Researcher: How does a small helical protein grip a site rich in arginine, where loops expose backbone groups and aromatic rings beside a helix? That is the problem posed by this site-specific integrase from Pseudomonadota.

The target is MTTFKELAEAWIASREHCSGSLGRIRFWVDEFGPLQVEQISEDQVDQAINRLVARGKLKGGTGKDRGQPTGQPLSGSTINRFVSTLAGLFKYARRLRVLPRSHVPPTRGFEKAPEPVDPDKYFRPEEVERLLAVARVVDQRWKKLPALIVMGFHTGIRIGNLKCLKWEDIDFDAKTASIAVTKNGRPHVAPLTDSCIEELRKLPKAEPKSLIFKSYRSEKPFNHRALLQKVCKEAGFEGRTFHWLRHGCGSALANAGVSQAQIMQVMAHRTLTASARYMHSNVEDRKSVVERVFK

The starting minibinder is MTERIRELFAELGEDALEFFEAFEKYEKGEITDEEFEDKISQFKDMGSAYPKDDLKILDKLMDELEKFVKERKKQ

Co-folded model of the target and the binder:
């Protein structure tokens, strides 16, 4: 049985690593060093990432303050590099046969932290109002696109997850949607604003296990892309995509002073997924935040 | 078969033009089955933007396009 520290030392010896990579490996050794490699769980990785986020950037240089927190947060791209480094260690372990080739690493299913958003590539709230007004005119028959726009902007959830929602996933009394974020993980419970609920109630209801956003004449998810492109063009937003709504959600929350940790929780990023107990308490906090920002 | 498809696209007008162009590329082998099927799914879900009477035309066109793709996959 190989400890994580032994694995990390073997990997360092096996190839060249830049100073940044070595620093990231050291962080993971500090977190998991004495553990057996196969015993490291997704929960342990998530908790370590939460500690990394809480720690923030460290001071460099040669002074006595070296290695102390600066108070500045790590960027999403830096957090992603830490996760990629850990994934590389597990890949190396499989290559050495320390882990079987069938081993599923605890980094699998990790949704990357948001990278810095291009400041010009998001929908502002007033732009969403215009987009929605055009969508209601264009999509009068099925009303799926207006609902998707409101859901996307108010929840920050990726279109692929929204399109897979079933009627049984909606709790109209609690105003929540249960979204499967990973195959083997716990579902994300997304708070829904009154506007989200209002849009969903306009749609024809079907069997509990049926998709809310069903494609015409099939049981597959609705394919929004061409209809959204038409609506965007007519609204004066030619070239914008659904991802601009997700970025708009994040931007609106940030502009309202919501912390990055809470934004990641609202937008269903794995790195802040807590235990079942923590997840339940966080729903009410997330609901309050969303209701204040997207009233 | 392809003549009927062209007639049905023409009846749907300018909003169907992009999808007709994708059909022509598919006929020529310039795009894959998967690329064309994705275009068809987008086109099918544009039906909310068409007038009510055009849903019959859309239904007929979807039937013909499904047959066409099925025949191409046998080759």
């Amino acid at each position: 049985m190989t400890t994580f520290k032994e694995l990390a030392e073997a990997w360092i010896a096996s190839r060249e690593h830049c100073s940044g990579s070595l620093g990231r490996i050291r962080f993971w050794v500090d977190e998991f060093g004495p553990l057996q490699v196969e015993q490291i769980s997704e929960d342990q990785v998530d908790q370590a990432i939460n500690r990394l986020v809480a720690r923030g950037k460290l001071k460099g240089g040669t002074g006595k303050d070296r290695g102390q927190p600066t108070g500045q947060p790590l960027s999403g791209s830096t957090i992603n590099r830490f996760v990629s480094t850990l994934a590389g260690l597990f890949k190396y372990a499989r290559r050495l046969r320390v882990l079987p080739r069938s081993h599923v690493p605890p980094t699998r299913g990790f949704e990357k932290a948001p990278e810095p958003v291009d400041p010009d590539k998001y929908f502002r709230p007033e732009e969403v109002e215009r987009l929605l007004a055009v969508a209601r005119v264009v999509d009068q028959r099925w009303k799926k696109l207006p609902a998707l726009i409101v859901m996307g902007f108010h929840t920050g959830i990726r279109i692929g997850n929204l399109k897979c929602l079933k009627w049984e996933d909606i709790d109209f009394d609690a105003k929540t949607a249960s979204i499967a974020v990973t195959k083997n993980g716990r579902p994300h419970v997304a708070p829904l604003t009154d506007s989200c609920i209002e849009e969903l109630r306009k749609l024809p209801k079907a069997e509990p296990k049926s998709l809310i956003f069903k494609s015409y004449r099939s049981e597959k998810p609705f394919n929004h892309r061409a209809l959204l492109q038409k609506v965007c063009k007519e609204a004066g937003f030619e070239g914008r995509t659904f991802h601009w709504l997700r970025h708009g959600c994040g931007s609106a929350l940030a502009n309202a002073g919501v912390s990055q940790a809470q934004i990641m929780q609202v937008m269903a990023h794995r790195t802040l997924t807590a235990s079942a107990r923590y997840m339940h308490s966080n729903v009410e906090d997330r609901k309050s935040v969303v209701e204040r920002v997207f009233k | 078969m392809t003549e009927r498809i062209r007639e049905l696209f023409a009846e749907l007008g300018e909003d169907a033009l992009e999808f007709f162009e994708a059909f022509e590329k598919y006929e020529k082998g310039e795009i894959t089955d998967e690329e064309f099927e994705d275009k068809i799914s987008q086109f099918k879900d544009m039906g909310s933007a068409y007038p009510k009477d055009d849903l019959k035309i859309l239904d007929k066109l979807m039937d013909e396009l499904e047959k066409f793709v099925k025949e191409r996959k046998k080759q």

Modeller: It has to replace the water around those groups with suitable partners. Every structure and outcome here is computed, and none comes from an assay. In our discussion, residues numbered above 100 are the target's and the rest are the binder's. The starting design is the current lead.

Researcher: Lys44, in helix 3, lies against Tyr216 and hydrogen-bonds to its backbone. Ser48 bonds to Asp139 and the backbone of Arg141 and Trp142. Rate K44R+S48E as a modification.

Modeller: Very harmful, the predictions say. No reliable binding arrangement emerges. Glutamate may be too long for serine's niche and repel Asp139, though Arg44 could contribute.

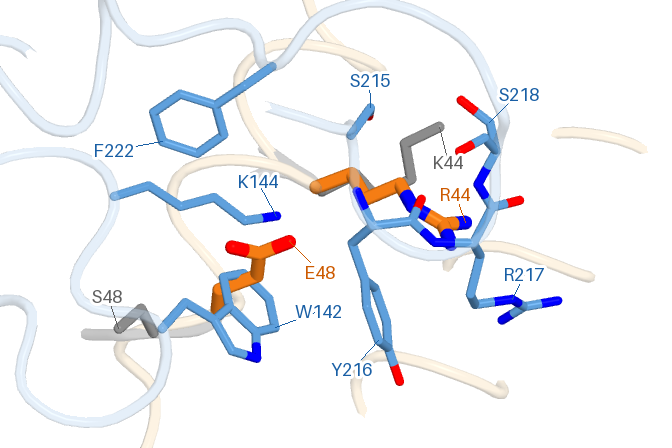
K44R+S48E overlaid on the lead's pose near target Trp142 and Tyr216, with old side chains gray, new ones orange and target residues blue. Here and below, any dashes link polar atoms that lie close in one sampled model; the text counts only contacts that most of the models share.

Researcher: Asp38, in helix 3, bonds to Asn223 and pairs with Arg225, while Leu55, in helix 4, rests against Arg141. If I introduce D38Y+L55F, does binding go down?

Modeller: Yes, predicted binding drops. Phe55 reaches Arg141 and Trp142, but Tyr38 merely leans on Asn223, and Phe19 and Gln42 each give up a contact. Losing the salt bridge is a plausible cause, although neither change is isolated.

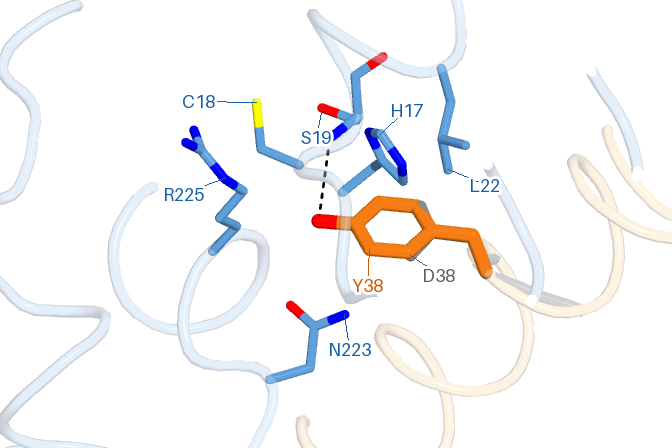
D38Y near target Asn223 and Arg225, with the old binder overlaid on the new pose.

Researcher: Asp15, in helix 2, pairs with Lys230. Asp45, in helix 3, touches Phe222 and bonds to Ser215 and the backbone of Tyr216 and Asn223. Is binding worse or better with D15H+D45Y?

Modeller: Far worse in the prediction, with no dependable placement. A bulky ring probably cannot reproduce aspartate's hydrogen bonds, and His15 removes a negative charge too.

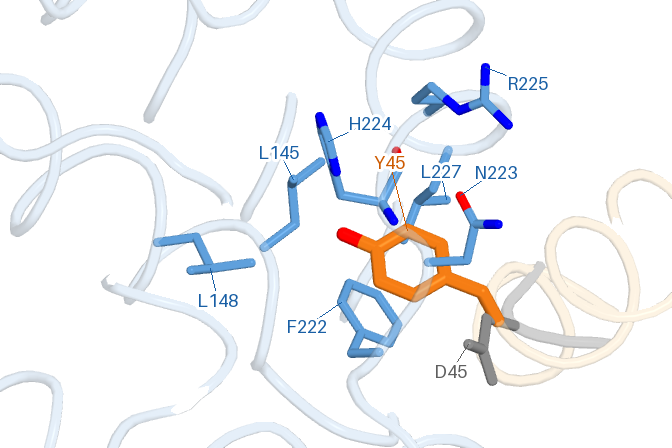
D45Y overlaid on the lead's pose near target Phe222 and Asn223.

Researcher: Help me understand how S48Q alone, at the serine bonded to Asp139 and its loop, affects recognition.

Modeller: Predicted recognition suffers. Gln48 still touches Trp142, but serine's hydrogen bonds vanish, as does the one from the Gly47 backbone to Arg141. This loop seems to need a short polar side chain.

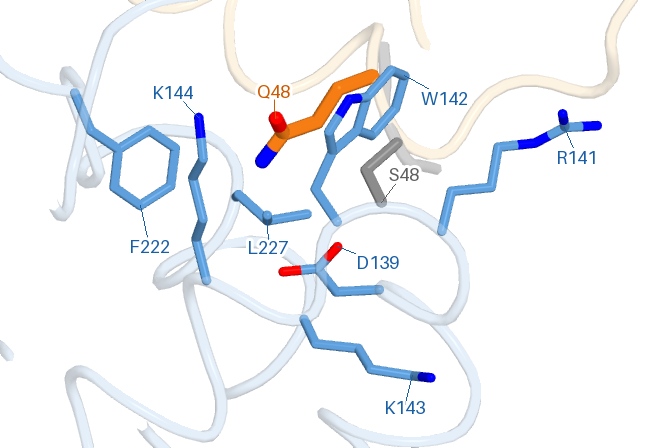
S48Q beside target Asp139, Arg141 and Trp142.

Researcher: Lys52, in helix 4, only grazes Arg141. What would you expect from K52E?

Modeller: Expect stronger binding, probably. Glu52 forms a salt bridge with Arg141, presumably turning repulsion between like charges into attraction. This becomes the current lead.

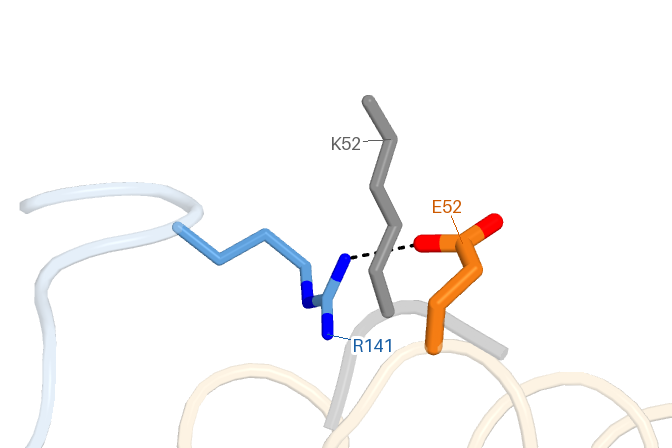
K52E beside target Arg141.

Researcher: Glu11, in helix 1, has no lasting target contact, and Met62, in helix 4, brushes Arg217. Rate E11L+M62L.

Modeller: Neutral, most likely, for predicted binding. Leu11 makes no lasting contact either. Leu62 settles against Arg217 while Leu55 loses touch with Trp142, perhaps an even trade. Neither change is kept.

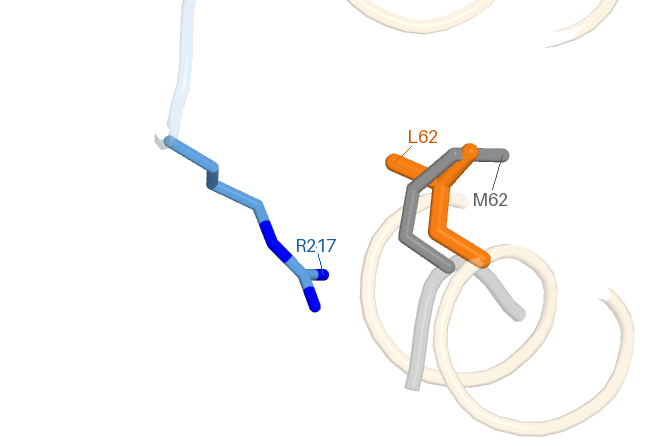
M62L beside target Arg217.

Researcher: Ser41, in helix 3, bonds to Asn223. Asp59, in helix 4, bonds to Tyr216 and Arg217 and pairs with the latter's charge. If I introduce S41I+D59N, does binding go down?

Modeller: Yes, modelled binding drops sharply, leaving no convincing complex. Isoleucine lacks the hydroxyl and asparagine the charge, so either loss could be responsible.

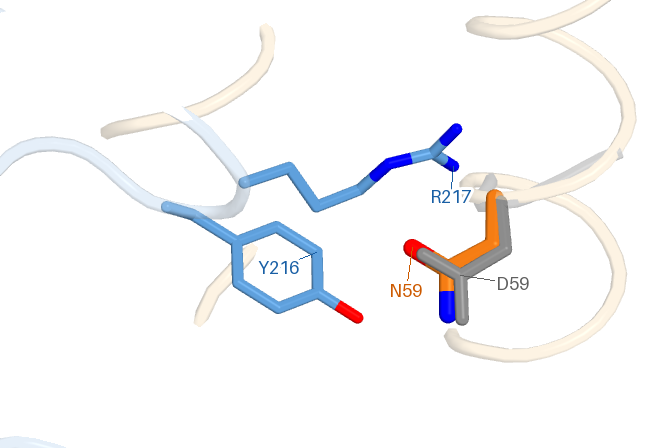
D59N overlaid on the lead's pose near target Tyr216 and Arg217.

Researcher: With Lys44 against Tyr216 and Met62 just reaching Arg217, is binding worse or better with K44E+M62L?

Modeller: Neither; it is predicted to be about the same. Glu44 bonds to Ser215 and the Arg217 backbone while still touching Tyr216. Leu62 meets Arg217, and Glu66 gains a salt bridge to it. These contacts don't explain the lack of improvement, and the current lead stays.

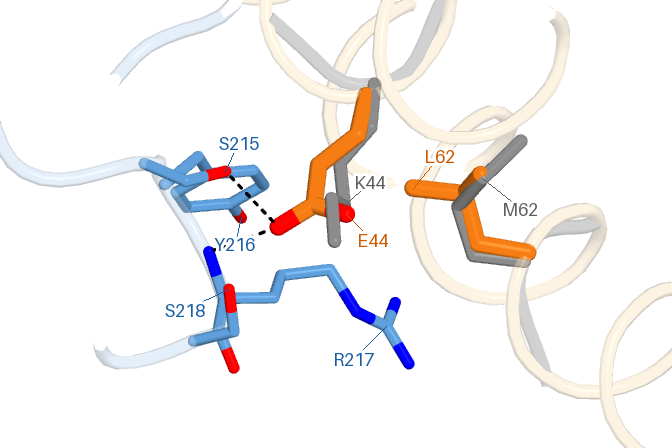
K44E+M62L near target Ser215, Tyr216 and Arg217, with the old binder overlaid on the new pose.

Researcher: In the current lead, Leu55 nestles among Arg141, Trp142 and Tyr216, and Asp63, also in helix 4, pairs with Arg217. I wonder how L55Q+D63E affects recognition.

Modeller: Computed recognition suffers badly, and the binder's position becomes uncertain. Polar glutamine probably suits those rings poorly, though the longer acid at 63 might also matter.

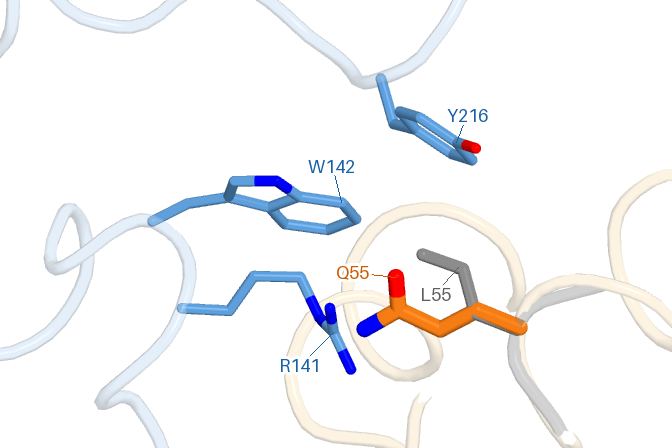
L55Q overlaid on the lead's pose near target Arg141, Trp142 and Tyr216.

Researcher: Met46, in helix 3, lies along the target helix at Ala226, Leu227 and Lys230. What would you expect from M46F?

Modeller: Expect much weaker binding, with no trustworthy arrangement. Both residues are hydrophobic, so shape is the likely issue: methionine can bend to fit where a rigid ring cannot.

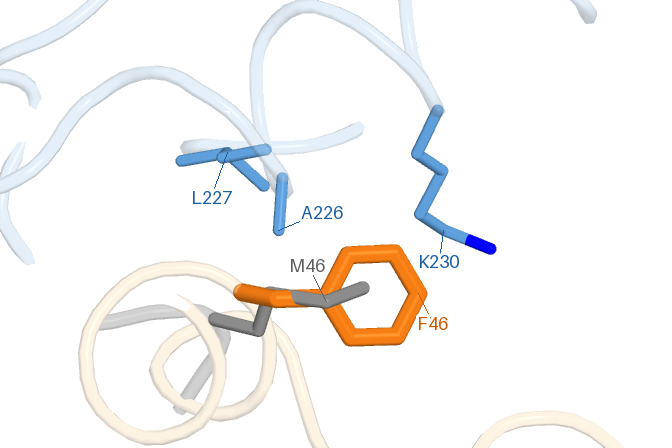
M46F overlaid on the lead's pose near target Ala226, Leu227 and Lys230.

Researcher: Rate L55T alone, at the leucine touching Arg141, Trp142 and Tyr216.

Modeller: Very harmful to predicted binding, and no clear docking survives. Threonine is shorter and more polar, so it probably cannot span the two target loops. A need for nonpolar bulk here would also fit the glutamine trial.

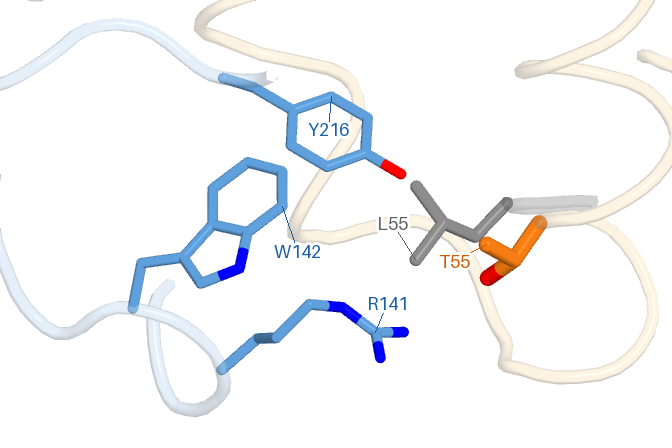
L55T overlaid on the lead's pose near target Arg141, Trp142 and Tyr216.

Researcher: Asp45 links Ser215 with the backbone of Tyr216 and Asn223. If I introduce D45A, does binding go down?

Modeller: Yes, it drops steeply in the prediction, with no reliable complex. Alanine adds no bulk, so the missing carboxylate and its hydrogen bonds are the likely cause.

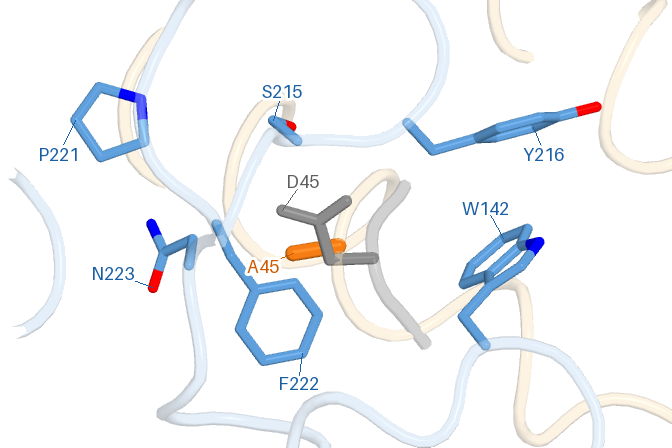
D45A overlaid on the lead's pose near target Ser215, Tyr216 and Asn223.

Researcher: Phe19, in helix 2, rests on Ala226. Is binding worse or better with F19Y+D45S, which also replaces that hydrogen-bonded aspartate?

Modeller: Much worse, as modelled, and the binder cannot be placed with confidence. Serine probably lacks the reach and charge to stand in for aspartate, consistent with the alanine trial, though Tyr19 may add to the loss.

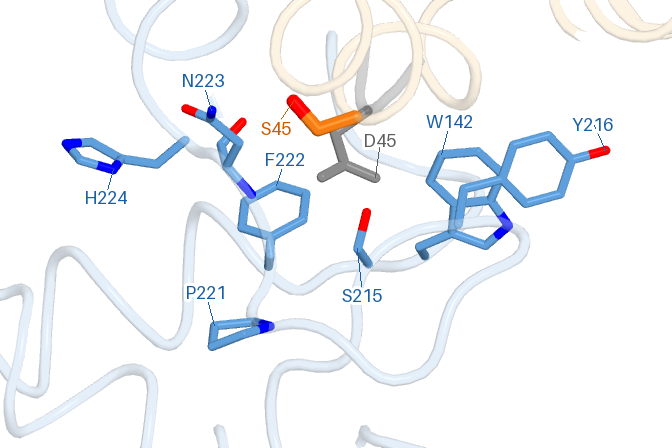
D45S overlaid on the lead's pose near target Ser215, Phe222 and Asn223.

Researcher: Help me understand the effect of F19Y+M62I, where Phe19 meets Ala226 and Met62 skims Arg217.

Modeller: Predicted recognition suffers. Ile62 contacts Tyr216 and Arg217, but Tyr19 hardly reaches Ala226, Asp15 loses Lys230, and Gln42 no longer lies against Asn223 and Arg225. The added hydroxyl may unsettle that side of the interface, but the two changes cannot be separated.

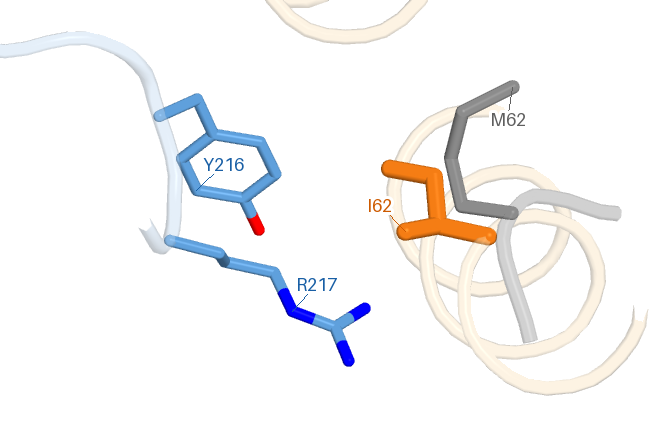
M62I beside target Tyr216 and Arg217.

Researcher: Lys28, in helix 2, makes no persistent target contact. Tyr50, in the loop after helix 3, bonds to Arg141 through its backbone. What would you expect from K28R+Y50F?

Modeller: Expect stronger binding, probably. Arg28 stays out of steady contact, and Phe50 keeps the backbone bond. Asp45 adds packing against Asn223 and the Ser48 backbone gains a bond to Arg141, while Leu55 loses Trp142. The benefit may be indirect, and neither change can be credited alone. Both join the current lead.

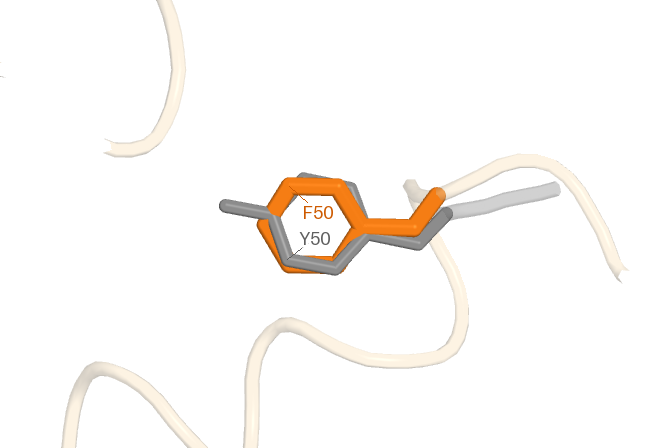
Y50F, with no target residue close enough to be drawn.

Researcher: Which design comes out best overall?

Modeller: The one carrying K28R+K52E+Y50F, which is predicted to bind better than the start. Its interface is confidently modelled, although the Glu52 salt bridge no longer appears among its steady contacts.

Its sequence is MTERIRELFAELGEDALEFFEAFEKYERGEITDEEFEDKISQFKDMGSAFPEDDLKILDKLMDELEKFVKERKKQ

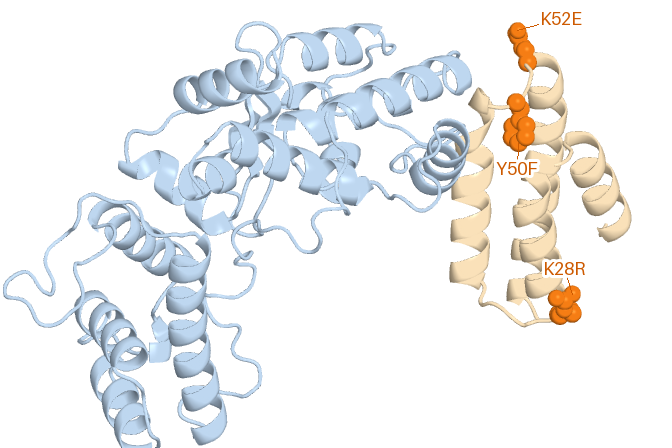
The final complex, with the target pale blue, the binder pale orange and the K28R+K52E+Y50F side chains as orange spheres.

Researcher: So what does this target want from a binder?

Modeller: The predictions favor short polar side chains on helix 3 that meet the target's loop backbone, above all Asp45 and Ser48. They also favor flexible, nonpolar Met46 against the target helix and Leu55 beside Arg141.

Around that core, they favor acids facing positive charges. Glutamate at 52 has support from a single change, whereas the case for Asp15, Asp38, Asp59 and Asp63 rests on contacts and paired changes. Avoid removing the carboxylate at 45, lengthening 48, putting a rigid ring at 46 or making 55 polar, and don't assume that extra contacts around Arg217 improve predicted binding.